The target is a glycosyl transferase family 28 C-terminal domain-containing protein from Alphaproteobacteria.

Target sequence: MIFASVGSMLPFDRFVQAVDEWAAQNPQEEVFIQIGEGAYEPRHAPFVRMMPHQEYRRRLEECTLFVAHVGMGSILQGLEIRKQMLLMPRRAELKEHTTDHQLHTADRFRHTPGLMIVDDVPALHAAMTRLLAEPLAPSEGISPHAQPALIAKVADFLRTGRTIRN

Starting minibinder sequence: SIEGFDFDNPEDRKLLKRALFEFKDEFLKIPYTRLINILADQLGIDLEKDEEKADSLYSIVNDF

Structure prediction before any mutation:
């Protein structure tokens, strides 16, 4: 069972269509897609645009492969529960994001156990088929250490930014 | 916590996104649950009682 997610940012129709086309070619596989506000509506896989976080977490926990954009929260949730992930970064050049922020995030995680990053549709399709047959080794998880200095810095940053906005 | 954070205010959403960008390296090293709790505390969000605000926070972090 595959759970695919694009979040709620700019449309990611290239990704949604690719996952739906893979589902058409693999009718024996269960695929569910969270598509956001994009124009492409899947014809072969069931979908929703958005869902409450509790439902998102349930689908993430239940899936055998998580397929997603390269979002910070998507990655961190998958790592926290040691879910294998197949990720495709949004591209600014294709108007999928205002910057290439997700490409930078992808570079940081390229060697992380438990996830695979692909850059195009043929690679996405090949990886979807491969990872159902040969799952990735589980990630080691994330250290639980939150630094007290981080909390103070975040508080300070938010306060300063709020004051300037007036 | 900052007073009166409003997810319907574009400037407040932009402030949160700037914080995520500024501290991205640190946030990527801690559990998702811890990251959410840090932000909820700073924004004055009760994750259990403020379901709409909680979902908005989750959505922004998940997208980032």
């Amino acid at each position: 069972m595959i759970f695919a997610s694009v979040g709620s940012m700019l449309p990611f129709d290239r990704f949604v269509q690719a996952v739906d086309e893979w589902a058409a070619q693999n009718p024996q596989e269960e695929v569910f897609i969270q598509i956001g506000e994009g124009a492409y509506e899947p014809r072969h896989a069931p979908f929703v645009r958005m869902m409450p976080h509790q439902e998102y977490r349930r689908r993430l926990e239940e899936c055998t492969l998580f397929v997603a954009h390269v979002g910070m929260g998507s990655i961190l949730q998958g790592l926290e529960i040691r879910k294998q992930m197949l990720l495709m970064p949004r591209r600014a050049e294709l108007k999928e994001h205002t910057t290439d922020h997700q490409l930078h995030t992808a570079d940081r995680f390229r060697h992380t156990p438990g996830l695979m990053i692909v850059d195009d549709v043929p690679a996405l399709h090949a990886a979807m088929t491969r990872l159902l047959a040969e799952p990735l080794a589980p990630s080691e998880g994330i250290s639980p250490h939150a630094q007290p200095a981080l909390i103070a810095k975040v508080a300070d940053f938010l306060r300063t930014g709020r004051t300037i906005r007036n | 916590s900052i007073e009166g954070f409003d997810f319907d205010n574009p400037e407040d959403r932009k402030l949160l996104k700037r914080a995520l960008f500024e501290f991205k390296d640190e946030f990527l090293k801690i559990p998702y649950t811890r990251l959410i709790n840090i932000l909820a505390d700073q924004l004055g969000i009760d994750l259990e009682k403020d379901e709409e605000k909680a979902d908005s926070l989750y959505s922004i972090v998940n997208d980032f």

All structures and outcomes here are computed predictions, not measurements.

## Trial 1

Does the binder's p.Phe64Asn variant hold on to the target more tightly than the starting design, the initial baseline?

Result: Seemingly not; its predicted grip loosens greatly. The binder's terminal Phe64 rests against target Met72, whereas small, polar asparagine yields no reliable bound arrangement. The baseline stays.

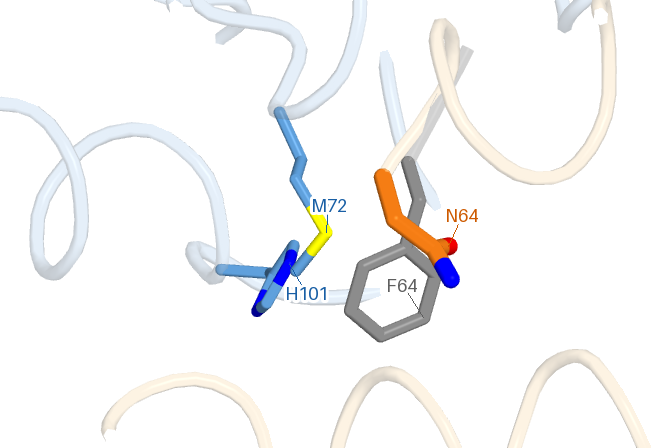
Binder p.Phe64Asn overlaid on the earlier pose, with the old side chain gray, the new orange, and target Met72 and His101 blue. Here and below, any dashes link polar atoms that lie close in one sampled model; the discussion ignores those that don't recur across predictions.

## Trial 2

Will the target be bound less tightly after p.Asp55Glu?

Result: No, more tightly, the prediction says. In binder helix 3, glutamate keeps the hydrogen bond to target His53's backbone and the contact with Pro52. It also packs against His53, plausibly through its longer reach. Glu55 joins the baseline.

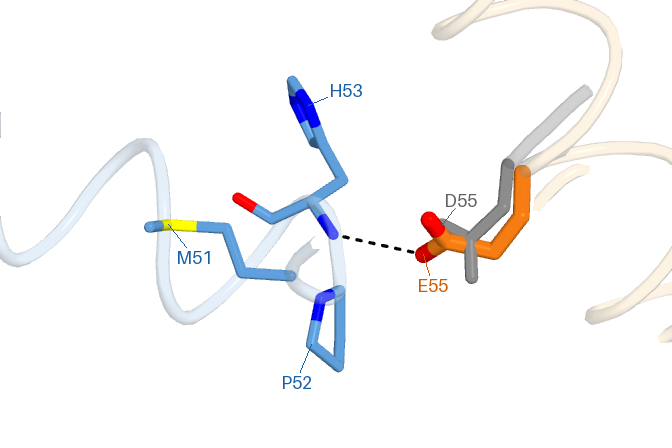
p.Asp55Glu with target Met51, Pro52 and His53.

## Trial 3

True or false: the p.Pro31Trp variant binds the target less tightly than the baseline does.

Result: True, it is predicted to bind far less tightly. The binder's loop proline nestles against target Ile142, Ser143 and Pro144. Tryptophan, perhaps too bulky here, leaves the binder's placement uncertain.

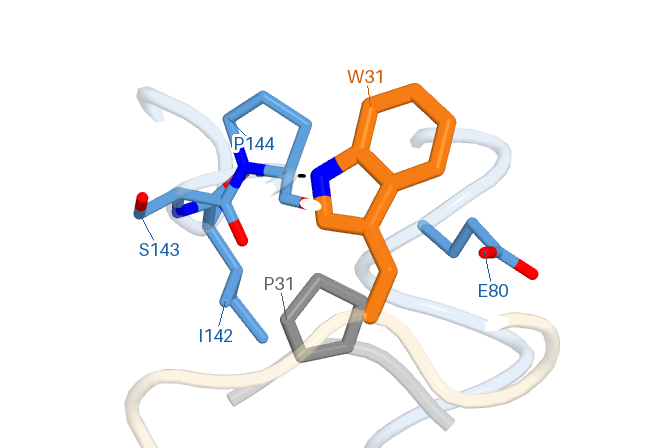
p.Pro31Trp with target Glu80, Ile142, Ser143 and Pro144.

## Trial 4

How does the p.Phe64Leu variant bind compared with the baseline?

Result: It is predicted to bind much more weakly. Binder Phe64 touches target Met72 and His101, and its backbone hydrogen-bonds to the latter. Leucine, like asparagine, gives no convincing complex, suggesting that the ring matters beyond simple hydrophobicity.

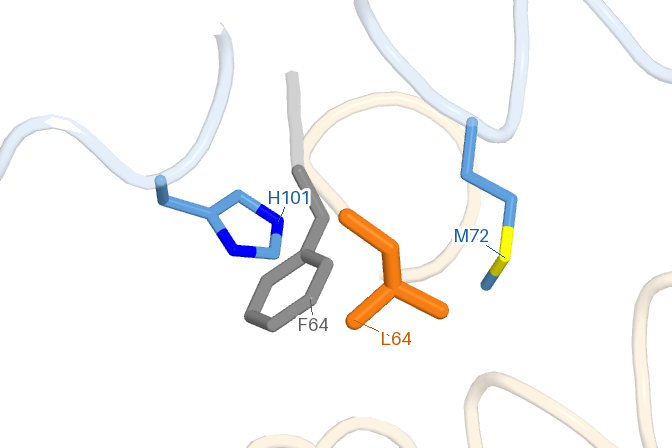
p.Phe64Leu with target Met72 and His101.

## Trial 5

How do p.Pro31Ser and p.Ser59Trp together change binding?

Result: They boost predicted binding. Binder Ser31 keeps proline's contact with target Pro144, drops Ile142 and Ser143, and hydrogen-bonds to Glu80. In helix 3, Trp59 trades serine's hydrogen bond to target Ser8 for packing against Gly7, Ser8, Gln34, Met50 and Tyr56. Neither mutation can be credited alone; both enter the baseline.

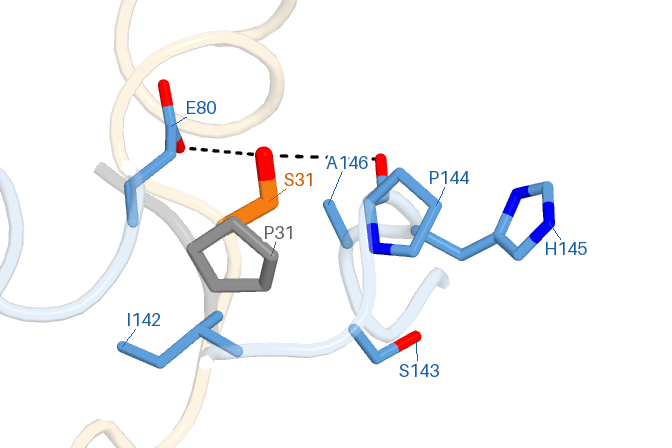
p.Pro31Ser with target Glu80 and Ile142 through Ala146.

## Trial 6

What do p.Tyr32Phe and p.Trp59Ser together mean for target engagement?

Result: Probably stronger engagement, as modelled. In binder helix 2, Phe32 retains tyrosine's contacts with target His53, Gly73, Leu76 and Gln77 and its backbone bond to Glu80, so the hydroxyl looks dispensable. Binder Ser59 gives up tryptophan's packing and bonds again to target Ser8, while binder Ser31 gains a backbone bond to target Ser143. Both mutations carry forward, their separate effects unknown.

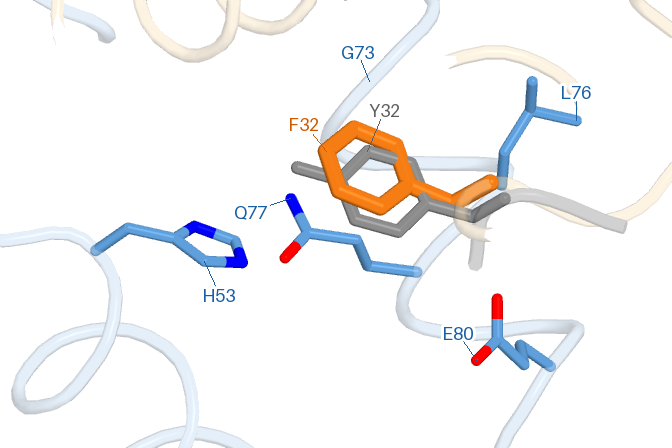
p.Tyr32Phe with target His53, Gly73, Leu76, Gln77 and Glu80.

## Trial 7

Does the p.Leu35Arg variant hold on to the target more tightly?

Result: Seemingly not; its modelled grip loosens sharply. Leu35 in binder helix 2 lies against target Met72. Arginine gives no dependable docking, probably because it brings charge into a nonpolar contact.

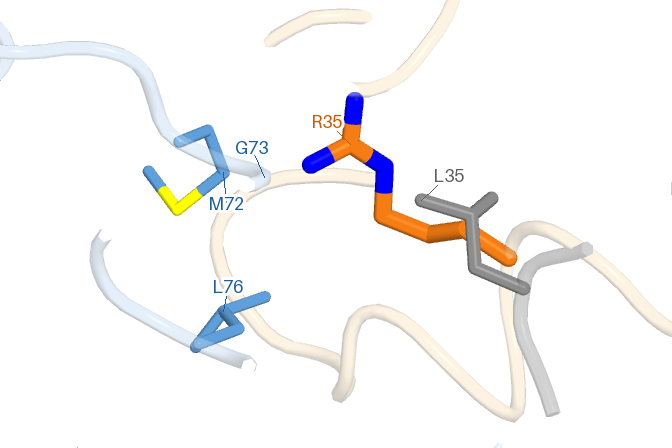
p.Leu35Arg with target Met72, Gly73 and Leu76.

## Trial 8

Will the target be bound less tightly after p.Phe23Ser?

Result: Yes, far less tightly, by prediction. Phe23 in binder helix 1 sits among target Leu150, Lys153, Val154 and Phe157. Serine only grazes Phe157, apparently too small and polar to cover this largely hydrophobic helix face.

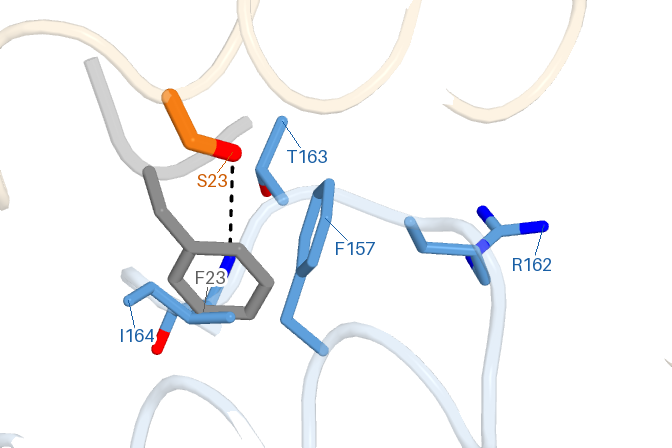
p.Phe23Ser, with the old binder overlaid on the new pose, and target Phe157, Arg162, Thr163 and Ile164.

## Trial 9

True or false: the p.Lys24Arg variant binds less tightly than the baseline does.

Result: True, its computed binding is far weaker. Lys24 in binder helix 1 lies along target Met72 and hydrogen-bonds to His101 and Thr105. Arginine still touches Met72 but loses those bonds and approaches target Arg108, where like charges may repel.

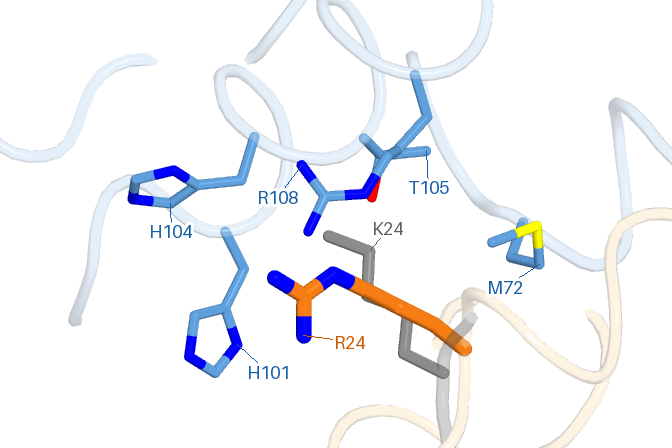
p.Lys24Arg with target Met72, His101, Thr105 and Arg108.

## Trial 10

How does a variant with p.Leu15Ala and p.Asp63Leu bind compared with the baseline?

Result: It is expected to bind much more weakly. Leu15 in binder helix 1 contacts target Leu158, Gly161 and Arg162, while Asp63 in helix 3 hydrogen-bonds to target Ser8 and the Ser8 and Met9 backbone. The variant cannot be placed confidently. Alanine's shortness, leucine's lack of a polar group, or both could be responsible.

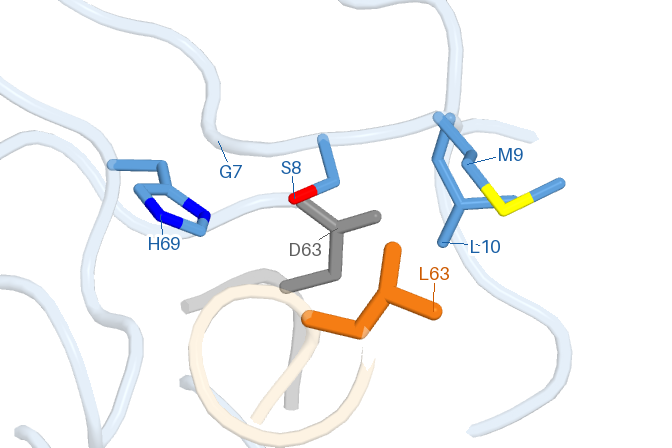
p.Asp63Leu with target Gly7, Ser8, Met9, Leu10 and His69.

## Trial 11

How do p.Phe23Arg and p.Ile38Tyr together change binding?

Result: They severely erode predicted binding. Binder Arg23 keeps target Lys153 and Phe157 but loses Leu150 and Val154. In binder helix 2, Tyr38 retains target Ile151 and adds Ala152. Lost hydrophobic packing at position 23 would fit the serine result, though neither mutation is isolated.

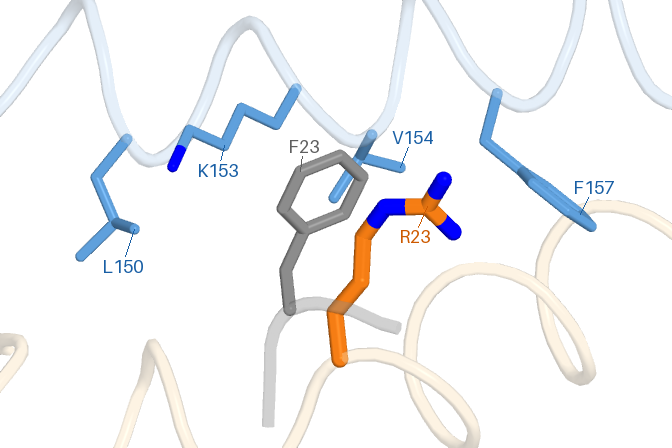
p.Phe23Arg with target Leu150, Lys153, Val154 and Phe157.

## Trial 12

What is the consequence of p.Leu28Val for target engagement?

Result: Much weaker engagement is predicted. Leu28 in binder helix 1 spans target Met72 and Phe109. Valine reaches only Phe109, suggesting that length matters; its branching also tends to suit helices less well.

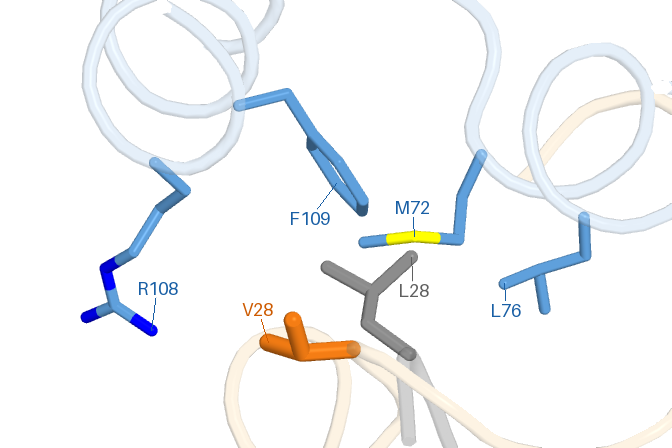
p.Leu28Val with target Met72, Leu76, Arg108 and Phe109.

## Trial 13

Does a variant with p.Leu39Pro and p.Tyr58Gln hold on more tightly?

Result: Seemingly not; its computed grip slackens greatly. Binder Leu39 just brushes target Val154, and binder Tyr58 leans on target His53. No trustworthy complex emerges after the mutations. Proline may disrupt helix 2 and glutamine removes a ring from helix 3, but their effects cannot be separated.

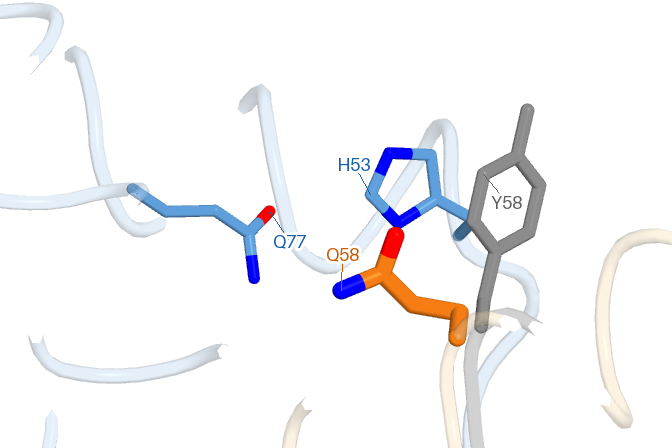
p.Tyr58Gln overlaid on the earlier pose, with target His53 and Gln77.

## Trial 14

Will the target be bound less tightly after p.Lys29Asp?

Result: Yes, much less tightly, as modelled. Lys29, ending binder helix 1, only skims target Ile142 and Ser143. Aspartate gains a hydrogen bond to target Gln147, so local contacts do not explain the drop. Elsewhere, binder Lys24 loses its packing against target His101.

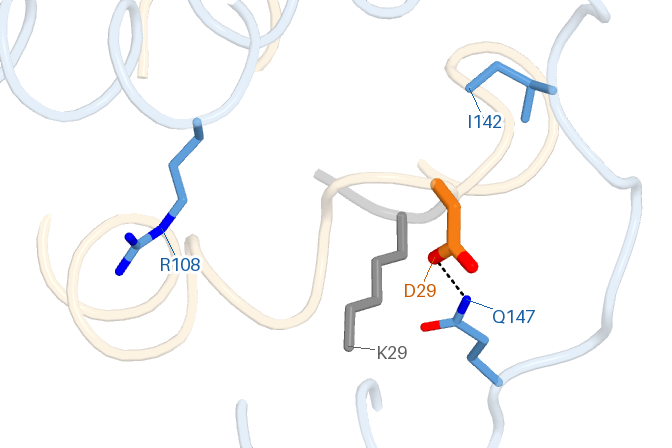
p.Lys29Asp with target Arg108, Ile142 and Gln147.

## Trial 15

True or false: a variant with p.Asn9Arg and p.Leu20Arg binds less tightly than the baseline does.

Result: True, predicted binding is far weaker. Binder loop position 9 loses a faint contact with target Arg165, and position 20 in helix 1 shifts from grazing target Met72 to grazing His101. Binder Gly4 and Asp12 lose bonds to target Arg162 and Arg165, respectively. Added positive charge might unsettle that region, but neither mutation can be singled out.

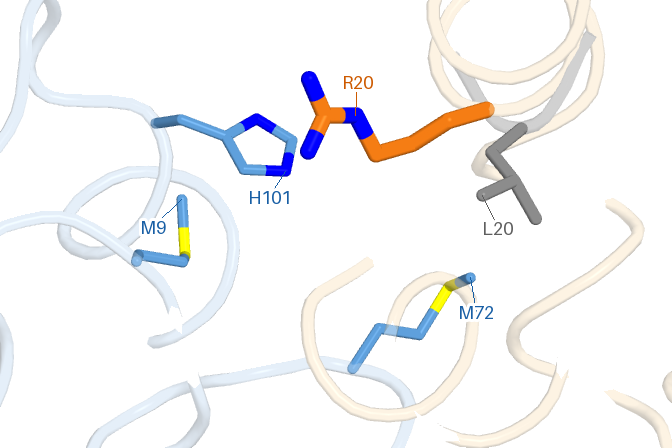
p.Leu20Arg with target Met9, Met72 and His101.

## Trial 16

How does p.Glu22Lys change binding?

Result: It boosts predicted binding. Both side chains rest against target Phe157 from binder helix 1, so the contacts do not reveal why reversing the charge helps. Lys22 joins the baseline.

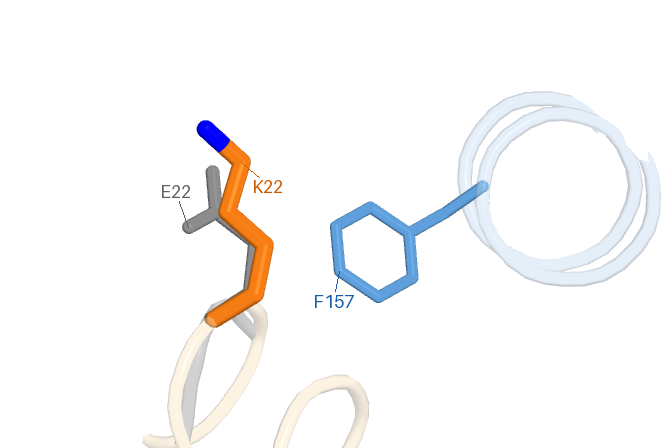
p.Glu22Lys with target Phe157.

## Trial 17

What is the consequence of p.Gln42Phe for target engagement?

Result: Probably weaker engagement, by computation. Gln42 in binder helix 2 meets target Ala155 and Leu158. Phenylalanine keeps these and adds Ile151 and Val154, leaving the decline unexplained: broader contact need not help.

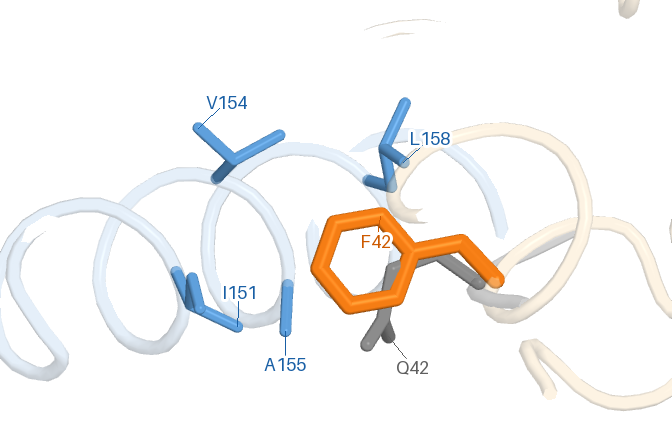
p.Gln42Phe with target Ile151, Val154, Ala155 and Leu158.

## Trial 18

Does the p.Glu55Asp variant hold on to the target more tightly?

Result: Seemingly not; its predicted grip loosens. Aspartate still hydrogen-bonds to target His53 but loses glutamate's packing against Pro52 and His53, and binder Phe32 also parts from His53. As in trial 2, the longer side chain appears to fit better.

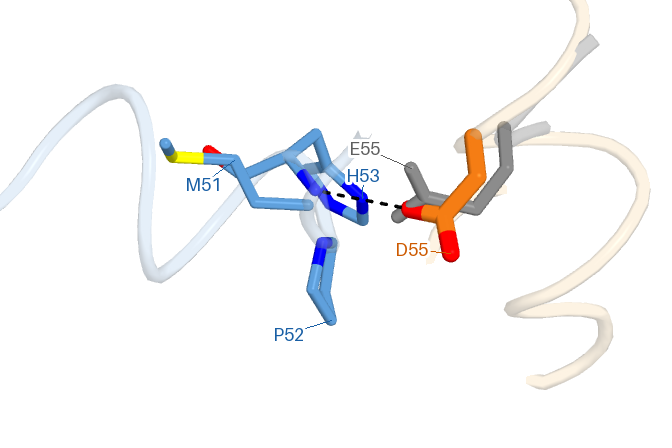
p.Glu55Asp with target Met51, Pro52 and His53.

## Trial 19

Will the target be bound less tightly after p.Lys29Met?

Result: Yes, far less tightly, the prediction says. Methionine replaces lysine's glancing contacts with packing against target Leu79, while binder Phe23 loses target Leu150 and binder Phe27 loses target Met72. Both methionine and aspartate remove a positive charge, which may matter despite lysine's sparse contacts.

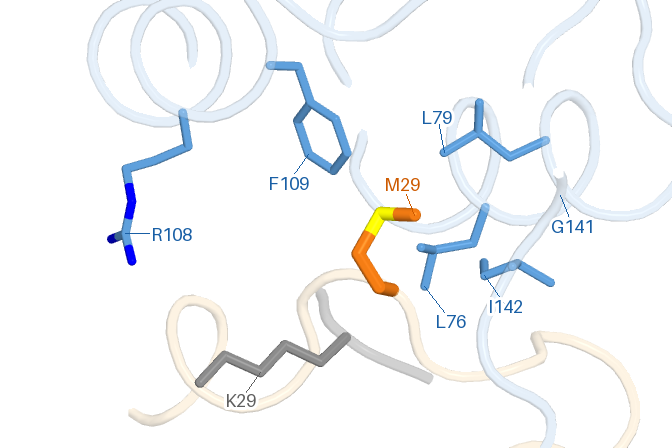
p.Lys29Met with target Leu76, Leu79, Arg108, Phe109 and Ile142.

## What the target wants

The best design carries p.Glu22Lys, p.Pro31Ser, p.Tyr32Phe and p.Asp55Glu, and is predicted to bind far better than the start.

Its sequence: SIEGFDFDNPEDRKLLKRALFKFKDEFLKISFTRLINILADQLGIDLEKDEEKAESLYSIVNDF

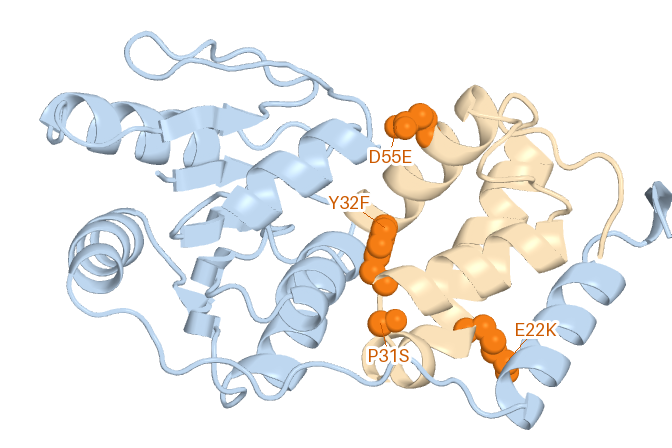
The final complex, with the target pale blue, the binder pale orange, and side chains differing from the start as orange spheres.

The predictions favor a hydrophobic core to the interface: aromatic binder Phe23 against the target helix bearing Leu150 and Phe157, and binder Leu28, Leu35 and aromatic Phe64 around target Met72. Among polar contacts, they favor binder Lys24 bonding to target His101 and Thr105, and the long acid Glu55 reaching target His53. Lysine is also preferred at binder positions 22 and 29, for less evident reasons. Binder Ser31, Phe32, Leu15, Tyr58 and Asp63 have support only from paired mutations.

The predictions disfavor shrinking the hydrophobic anchors or making them polar or charged, placing large rings at binder positions 31 or 42, and assuming that a similar side chain, such as arginine for Lys24, will do the same job.